# Substitutions in a minibinder against a CinA family protein

The starting design was a 77-residue minibinder of helices and strands, and it had no confidently modelled position on its target, a CinA family protein from a Bacteroidaceae bacterium. All structures and binding effects described here are computed predictions, not measurements, and may be mistaken.

Target sequence: MDKTITNKSVSIIAELIGRGVSIATAESCTGGGVAAALTSVSGSSAVVKGGIVAYATEVKSKVLHVSRETLDTQGVVSEATVLAMAKGAIKVLGSDIVVATSGVTGPTGGTEENPVCTVWIAVVNRKGEAKTLRFRDIDRGRQKNTRNAVLNALKLLDVFLKKHKN

Starting binder sequence: QIINVRAKLADFGGDEEEVLEVFFSIVAKQPEDLEMEIEQNENGTYVSLRYSAEALEDLRGMLDEEEREYLERLVGQ

Structure prediction before any mutation:
């Protein structure tokens, strides 16, 4: 695993353990890579509840309860969808925080509105505080694109924890 | 009343990774009715902001001095 991802994951897990705060993931384009980064840290089972890989659109609606209206009108790669995924995972998994990802890592699946390497990231806590980021990158190949999406999700999570102490 | 601005991180001077860290910190403070985007392409790294005057004013009130300086340079594009 990439050293930068590992270092960020260690820092995040240590912070969560120190606060007694639980986390889960709701992942699409990252395919479980955010959860894998977090669970790679020794002691992470104290704070990581789990994750949902909602890769298919049906899983977003049936498991994470993203409304069909949101999926039909905003699409799977949107701020509304990634927020709904995060909020759904809080309800299903009962964590204090969720980080969610939805996007296109390529080589195919891009659109004019959401070209390859467009990724939405959300971090939401149980209190309803939420931050989102739309990230676009150069296509560096599927594996590197996925790795960069994981890293950016961890970066947003890290700054969210620093600004939202509960 | 929605304004869109875009700036290249290299135009802020100094270390681009440090500039990017400042924009990540701003993202962590942004209100729901304001949208930031970070784009990396062959020409460099860009930050974009889609906002109303009201949302921008709310964000200004949440920022420290360094964050505000970078935000003001971005919106002055």
């Amino acid at each position: 695993m990439d050293k930068t991802i590992t270092n960020k994951s260690v820092s995040i897990i240590a912070e969560l353990i120190g606060r007694g705060v639980s986390i889960a993931t709701a992942e699409s384009c990252t395919g479980g890579g955010v959860a894998a980064a977090l669970t790679s840290v020794s002691g992470s089972s104290a704070v990581v509840k789990g994750g949902i890989v909602a890769y298919a659109t049906e899983v977003k609606s049936k498991v994470l309860h993203v409304s069909r209206e949101t999926l039909d009108t905003q699409g799977v790669v949107s701020e509304a969808t990634v927020l709904a995924m995060a909020k759904g995972a809080i309800k299903v998994l009962g964590s204090d925080i969720v980080v969610a990802t939805s996007g296109v890592t390529g080589p195919t699946g891009g659109t004019e509105e959401n070209p390859v390497c467009t990724v939405w990231i959300a971090v939401v806590n149980r209190k309803g505080e939420a931050k989102t980021l739309r990230f676009r990158d150069i296509d560096r190949g599927r594996q590197k694109n996925t790795r960069n999406a994981v890293l950016n999700a961890l970066k947003l999570l890290d700054v969210f924890l620093k600004k939202h102490k509960n | 009343q929605i304004i869109n601005v875009r700036a290249k991180l290299a135009d802020f001077g100094g270390d681009e990774e440090e500039v990017l860290e400042v924009f990540f910190s701003i993202v962590a403070k942004q209100p729901e009715d304001l949208e930031m985007e970070i784009e990396q392409n062959e020409n460099g790294t860009y930050v974009s902001l889609r906002y109303s005057a009201e949302a921008l004013e709310d964000l200004r009130g949440m920022l420290d001095e360094e964050e505000r300086e970078y935000l003001e340079r971005l919106v002055g594009q």

Each variant was made from, and compared with, the best design so far, called the reference. All substitutions were in the binder.

## S25Q

S25Q, in the first helix, was predicted to destabilize the complex. Neither the serine nor the longer glutamine design had a reliable placement, so contacts could not explain the result. The starting design remained the reference.

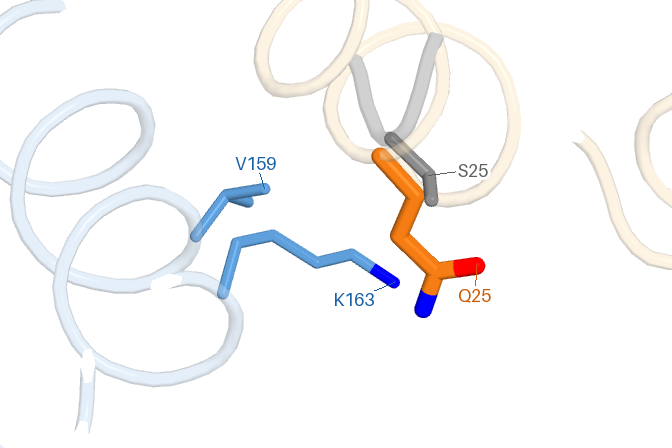
S25Q beside target V159 and K163, with the old side chain gray, the new one orange and target residues blue, as in all close-ups. Throughout, dashed lines are the polar contacts of just the one model drawn; some don't hold up in repeat predictions, and the text doesn't count them.

## E39K

With E39K, in the second strand, the modelled interface deteriorated. The substitution reversed a charge, but the binder's position stayed uncertain and no particular repulsion could be blamed. It was not kept.

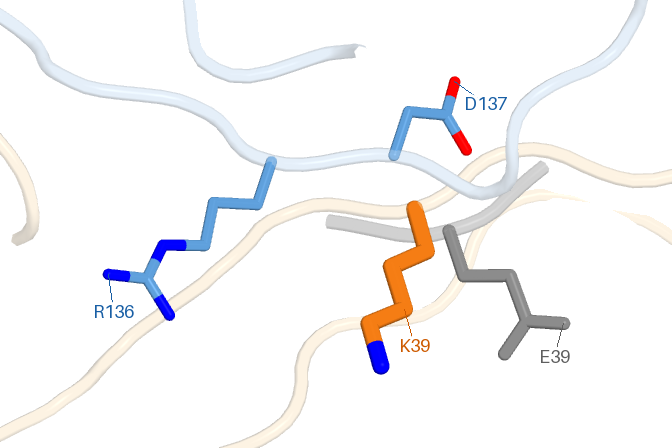
E39K with target R136 and D137, the old binder superposed on the new pose.

## K29L, Q30D and Q40E

Together, K29L, Q30D and Q40E were predicted to destabilize the complex. They made the end of the first helix, the following loop and the second strand more negative. No dependable binding mode emerged to distinguish their effects, and the set was dropped.

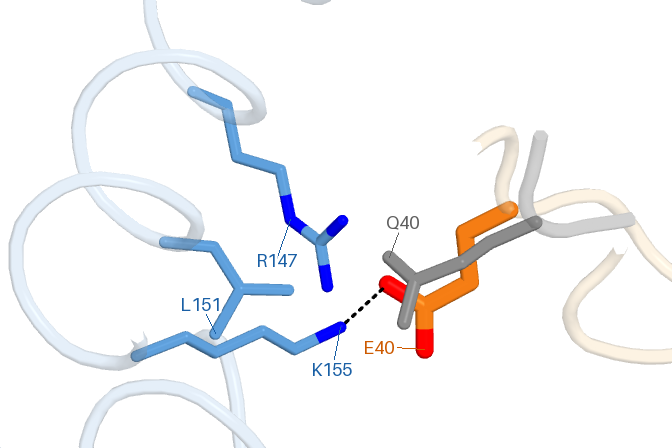
Q40E with target R147, L151 and K155, the old binder superposed on the new pose.

## E17L and F24M

The modelled interface deteriorated under E17L and F24M. In the first helix, an acid became hydrophobic and an aromatic ring became a flexible chain. Placement was still unresolved, leaving the cause unknown and the reference unchanged.

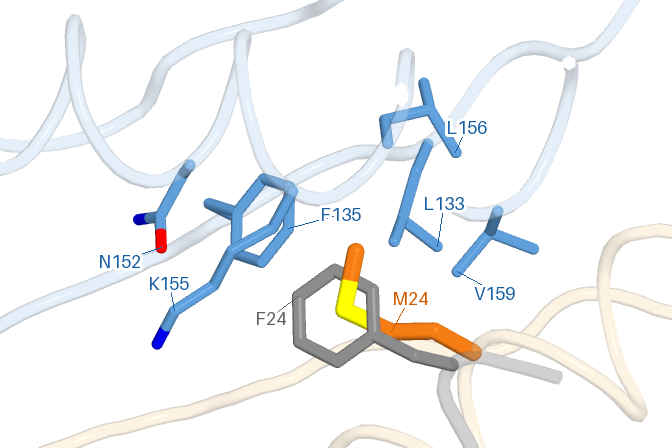
F24M with target L133, F135, N152, K155, L156 and V159.

## Q40V

Q40V was predicted to stabilize the complex. Where the glutamine design had no trustworthy position, this variant settled on the target. V40, in the second strand, formed a backbone-to-backbone hydrogen bond with target R136 and lay against target D137 and I138.

Valine is branched near the backbone and favors extended strands. It plausibly helped the binder's strand pair with the target's, while offering a nonpolar surface to the neighboring isoleucine. The variant became the reference.

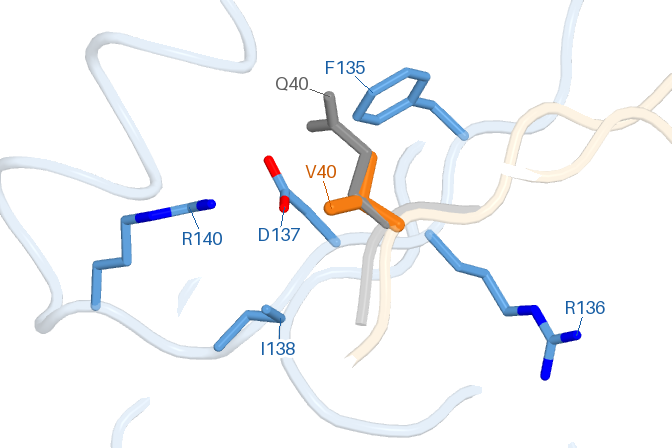
Q40V with target F135, R136, D137, I138 and R140.

## F12L

The modelled interface improved with F12L, although this loop position made no persistent target contact as either residue. Elsewhere, binder F24 gained packing against target N152 and binder V40 against target F135, while binder A28 lost its packing on target K163. The smaller side chain may have acted indirectly, by adjusting how the binder sat. L12 was carried forward.

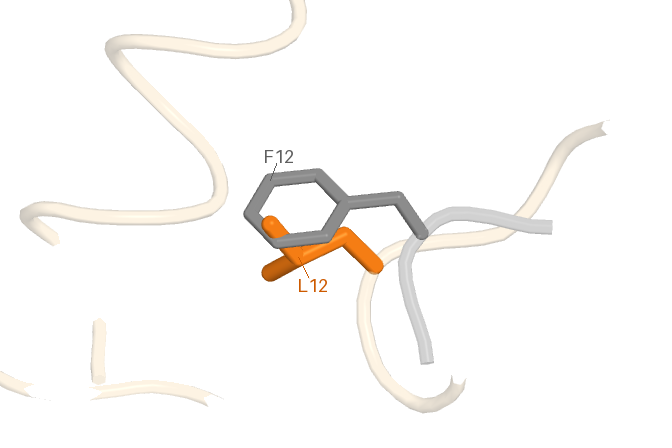
F12L, with no target residue near enough to be drawn.

## E21D

E21D left the predicted stability essentially unchanged. In the first helix, the glutamate had no consistent partner, and the shorter aspartate only grazed target K155. The charge was conserved and the contact marginal, which fitted the neutral result. The reference kept E21.

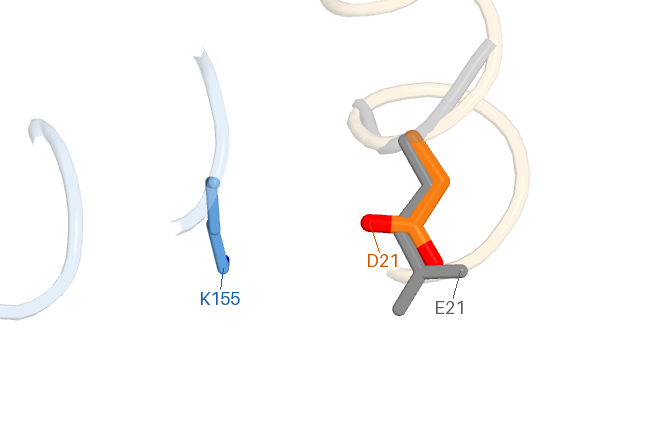
E21D beside target K155.

## E35K and E37D

E35K and E37D, both in the second strand, were predicted to stabilize the complex greatly. Binder E35 had sat close to target E79, placing like charges together, whereas K35 formed a salt bridge with it. Binder E37 had packed and formed salt bridges with target R134 and R136; the shorter D37 retained these interactions only with R134. Binder E39 also lost its salt bridge to target R136.

Turning repulsion into attraction was the likeliest source of the gain, though neither substitution was tested alone. Both entered the reference.

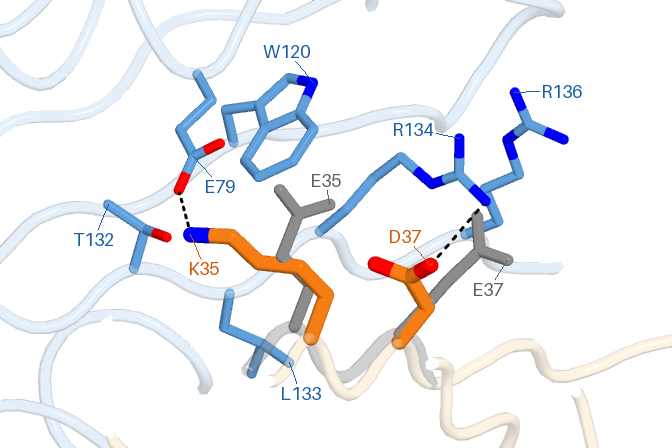
E35K and E37D with target E79, W120, T132, L133, R134 and R136.

## M36I

With M36I, the modelled interface improved. Methionine and isoleucine alike only brushed target L133 and R134, but the adjacent binder K35 now packed against target E79. As with valine at position 40, a branched residue may have steadied the second strand, here helping to present its neighbor. I36 was retained.

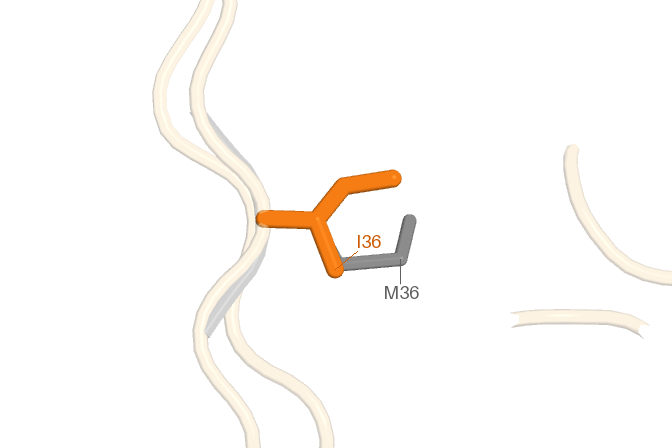
M36I, shown without target residues because none lies close enough.

## K35T, E39R and V40A

The combination of K35T, E39R and V40A was predicted to destabilize the complex severely, and the binder lost its defined placement. In the reference, binder K35 had paired with target E79, binder E39 had rested on target R136, and binder V40 had packed against target F135, D137 and I138.

Threonine could not supply the salt bridge, arginine brought positive charge toward a target arginine, and alanine offered less packing surface and weaker strand preference. Any of these could have contributed, and all were discarded.

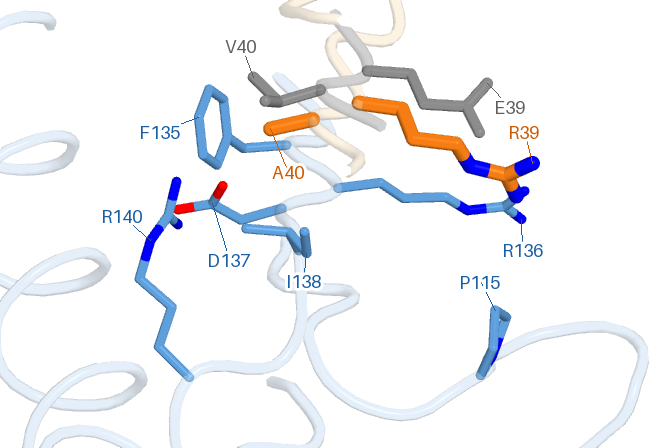
V40A and E39R with target P115, F135, R136, D137, I138 and R140.

## N4T

N4T made no appreciable difference to the modelled interface. Neither residue at this first-strand position held a lasting contact with the target, and the reference kept N4.

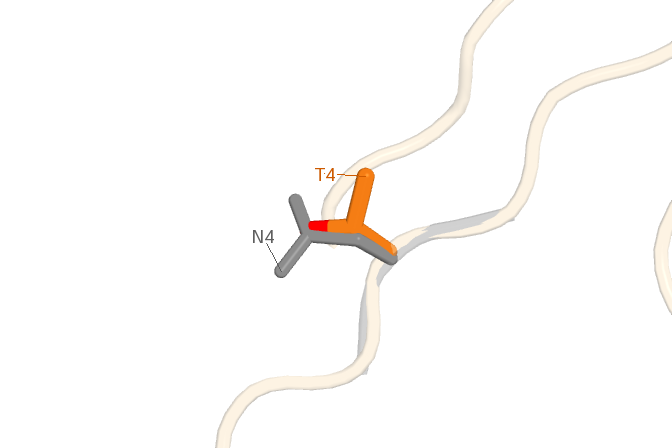
N4T, with no target residue within drawing range.

## A28F, Q30R and E39Q

The modelled interface deteriorated sharply with A28F, Q30R and E39Q. Binder A28, in the first helix, had packed on target V159 and K163 and made a backbone hydrogen bond to target H164. F28 instead lay against target K131, L156, F160 and H164. In the loop, binder R30 preserved the glutamine's hydrogen bonds to target K131 and T132, and added a further bond to T132 and a salt bridge with target E79. Binder Q39 still rested on target R136.

Despite the new contacts, binder F24, V27 and K29 lost packing on target N152, L156 and K163, respectively. The bulky ring may have displaced the helix, although its effect was not isolated. The reference stood.

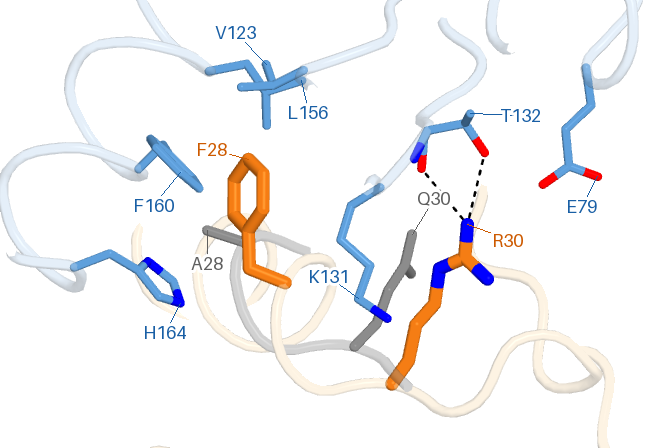
A28F and Q30R with target E79, V123, K131, T132, L156, F160 and H164.

## F24R and K35E

F24R with K35E was predicted to destabilize the complex strongly, leaving no reliable binding mode. Binder F24 had lain between the target's strand (L133, F135) and helix (N152, K155, L156, V159), a largely nonpolar site ill suited to a charged arginine. Binder E35 restored the acid that had earlier faced target E79, in place of the lysine's salt bridge. Both were plausible causes, and neither was kept.

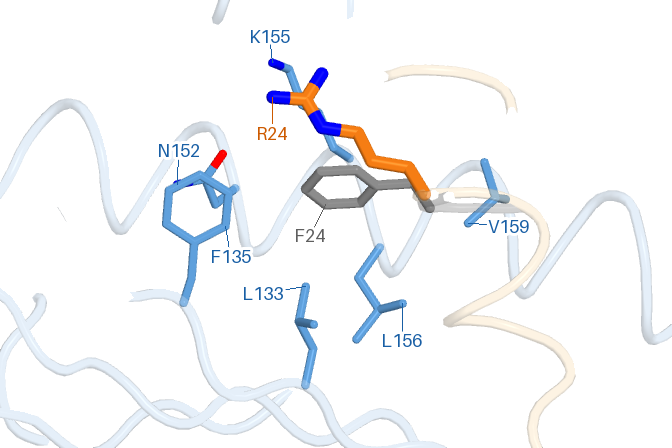
F24R with target L133, F135, N152, K155, L156 and V159, the variant superposed on the earlier design's pose.

## A28Y and V40K

Under A28Y and V40K, the modelled interface deteriorated greatly, and the binder could no longer be placed with confidence. Tyrosine, like phenylalanine before it, may have been too large where alanine had fitted against target V159 and K163. Lysine replaced the compact valine beside target F135 and I138 with a long, charged chain. Their shares of the loss could not be separated, and the variant was set aside.

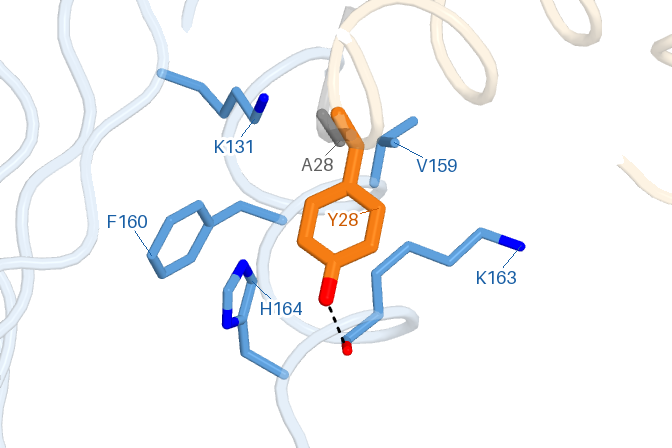
A28Y with target K131, V159, F160, K163 and H164.

## S25Q, K29L and S52T

S25Q, K29L and S52T together were predicted to stabilize the complex. In the first helix, binder S25 had only skimmed target V159 and K163, whereas Q25 packed against V159. Binder K29 had lain on target K163 despite their like charges; L29 kept that packing without the repulsion. Loop position 52 had no regular target contact before or after.

Closer packing and charge relief offered a reasonable explanation, without singling out one substitution. S25Q and K29L had each appeared in an unfavorable variant before the binder had a defined position, suggesting that their value depended on context. All three were adopted.

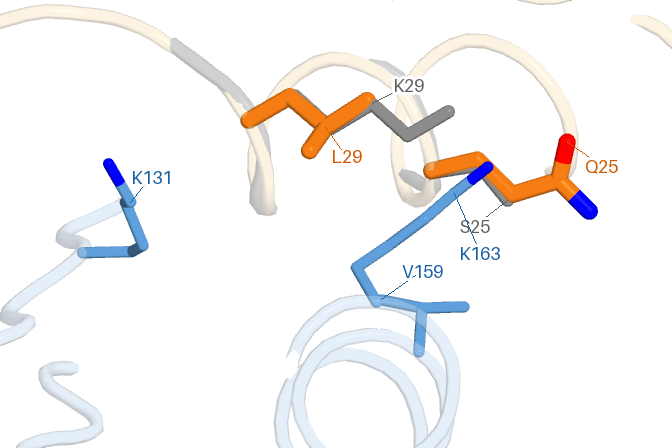
K29L and S25Q with target K131, V159 and K163.

## The final design and the target's preferences

This last variant was the best overall, with a confidently modelled interface and a predicted stability far above that of the start. It carried F12L, S25Q, K29L, E35K, M36I, E37D, Q40V and S52T.

Final binder sequence: QIINVRAKLADLGGDEEEVLEVFFQIVALQPEDLKIDIEVNENGTYVSLRYTAEALEDLRGMLDEEEREYLERLVGQ

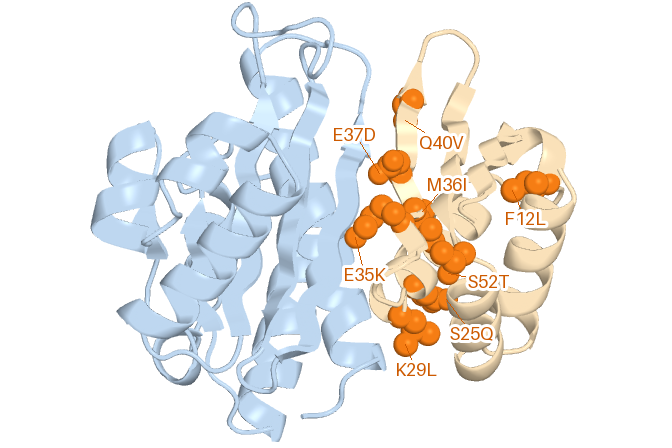
The final complex, with the target pale blue, the binder pale orange and side chains that differ from the start as orange spheres.

The predictions favored a binder that paired a strand with the target's strand and laid a helix alongside. Binder I38 and V40 supplied backbone hydrogen bonds, to target R134 and R136 and to R136 respectively, and their branched, nonpolar side chains covered target L133, F135 and I138 between them. Isoleucine was also preferred to methionine at binder position 36. Charges were best matched locally, with lysine at binder position 35 facing target E79, an acid at 37 facing target R134, and binder E67, in the third helix, facing target K163.

On the first helix, the favored arrangement placed aromatic F24 and nonpolar V27 on the patch around target L133 and L156, with small A28 and uncharged Q25 and L29 along target V159 and K163. Binder Q30 added hydrogen bonds to target K131 and T132.

The models argued against an acid at binder position 35, positive charge at 24, 39 or 40, large rings at 28, and shrinking V40, though these warnings rested mostly on combined substitutions. Above all, they favored keeping the paired strand and close-fitting helix intact over adding contacts at their expense.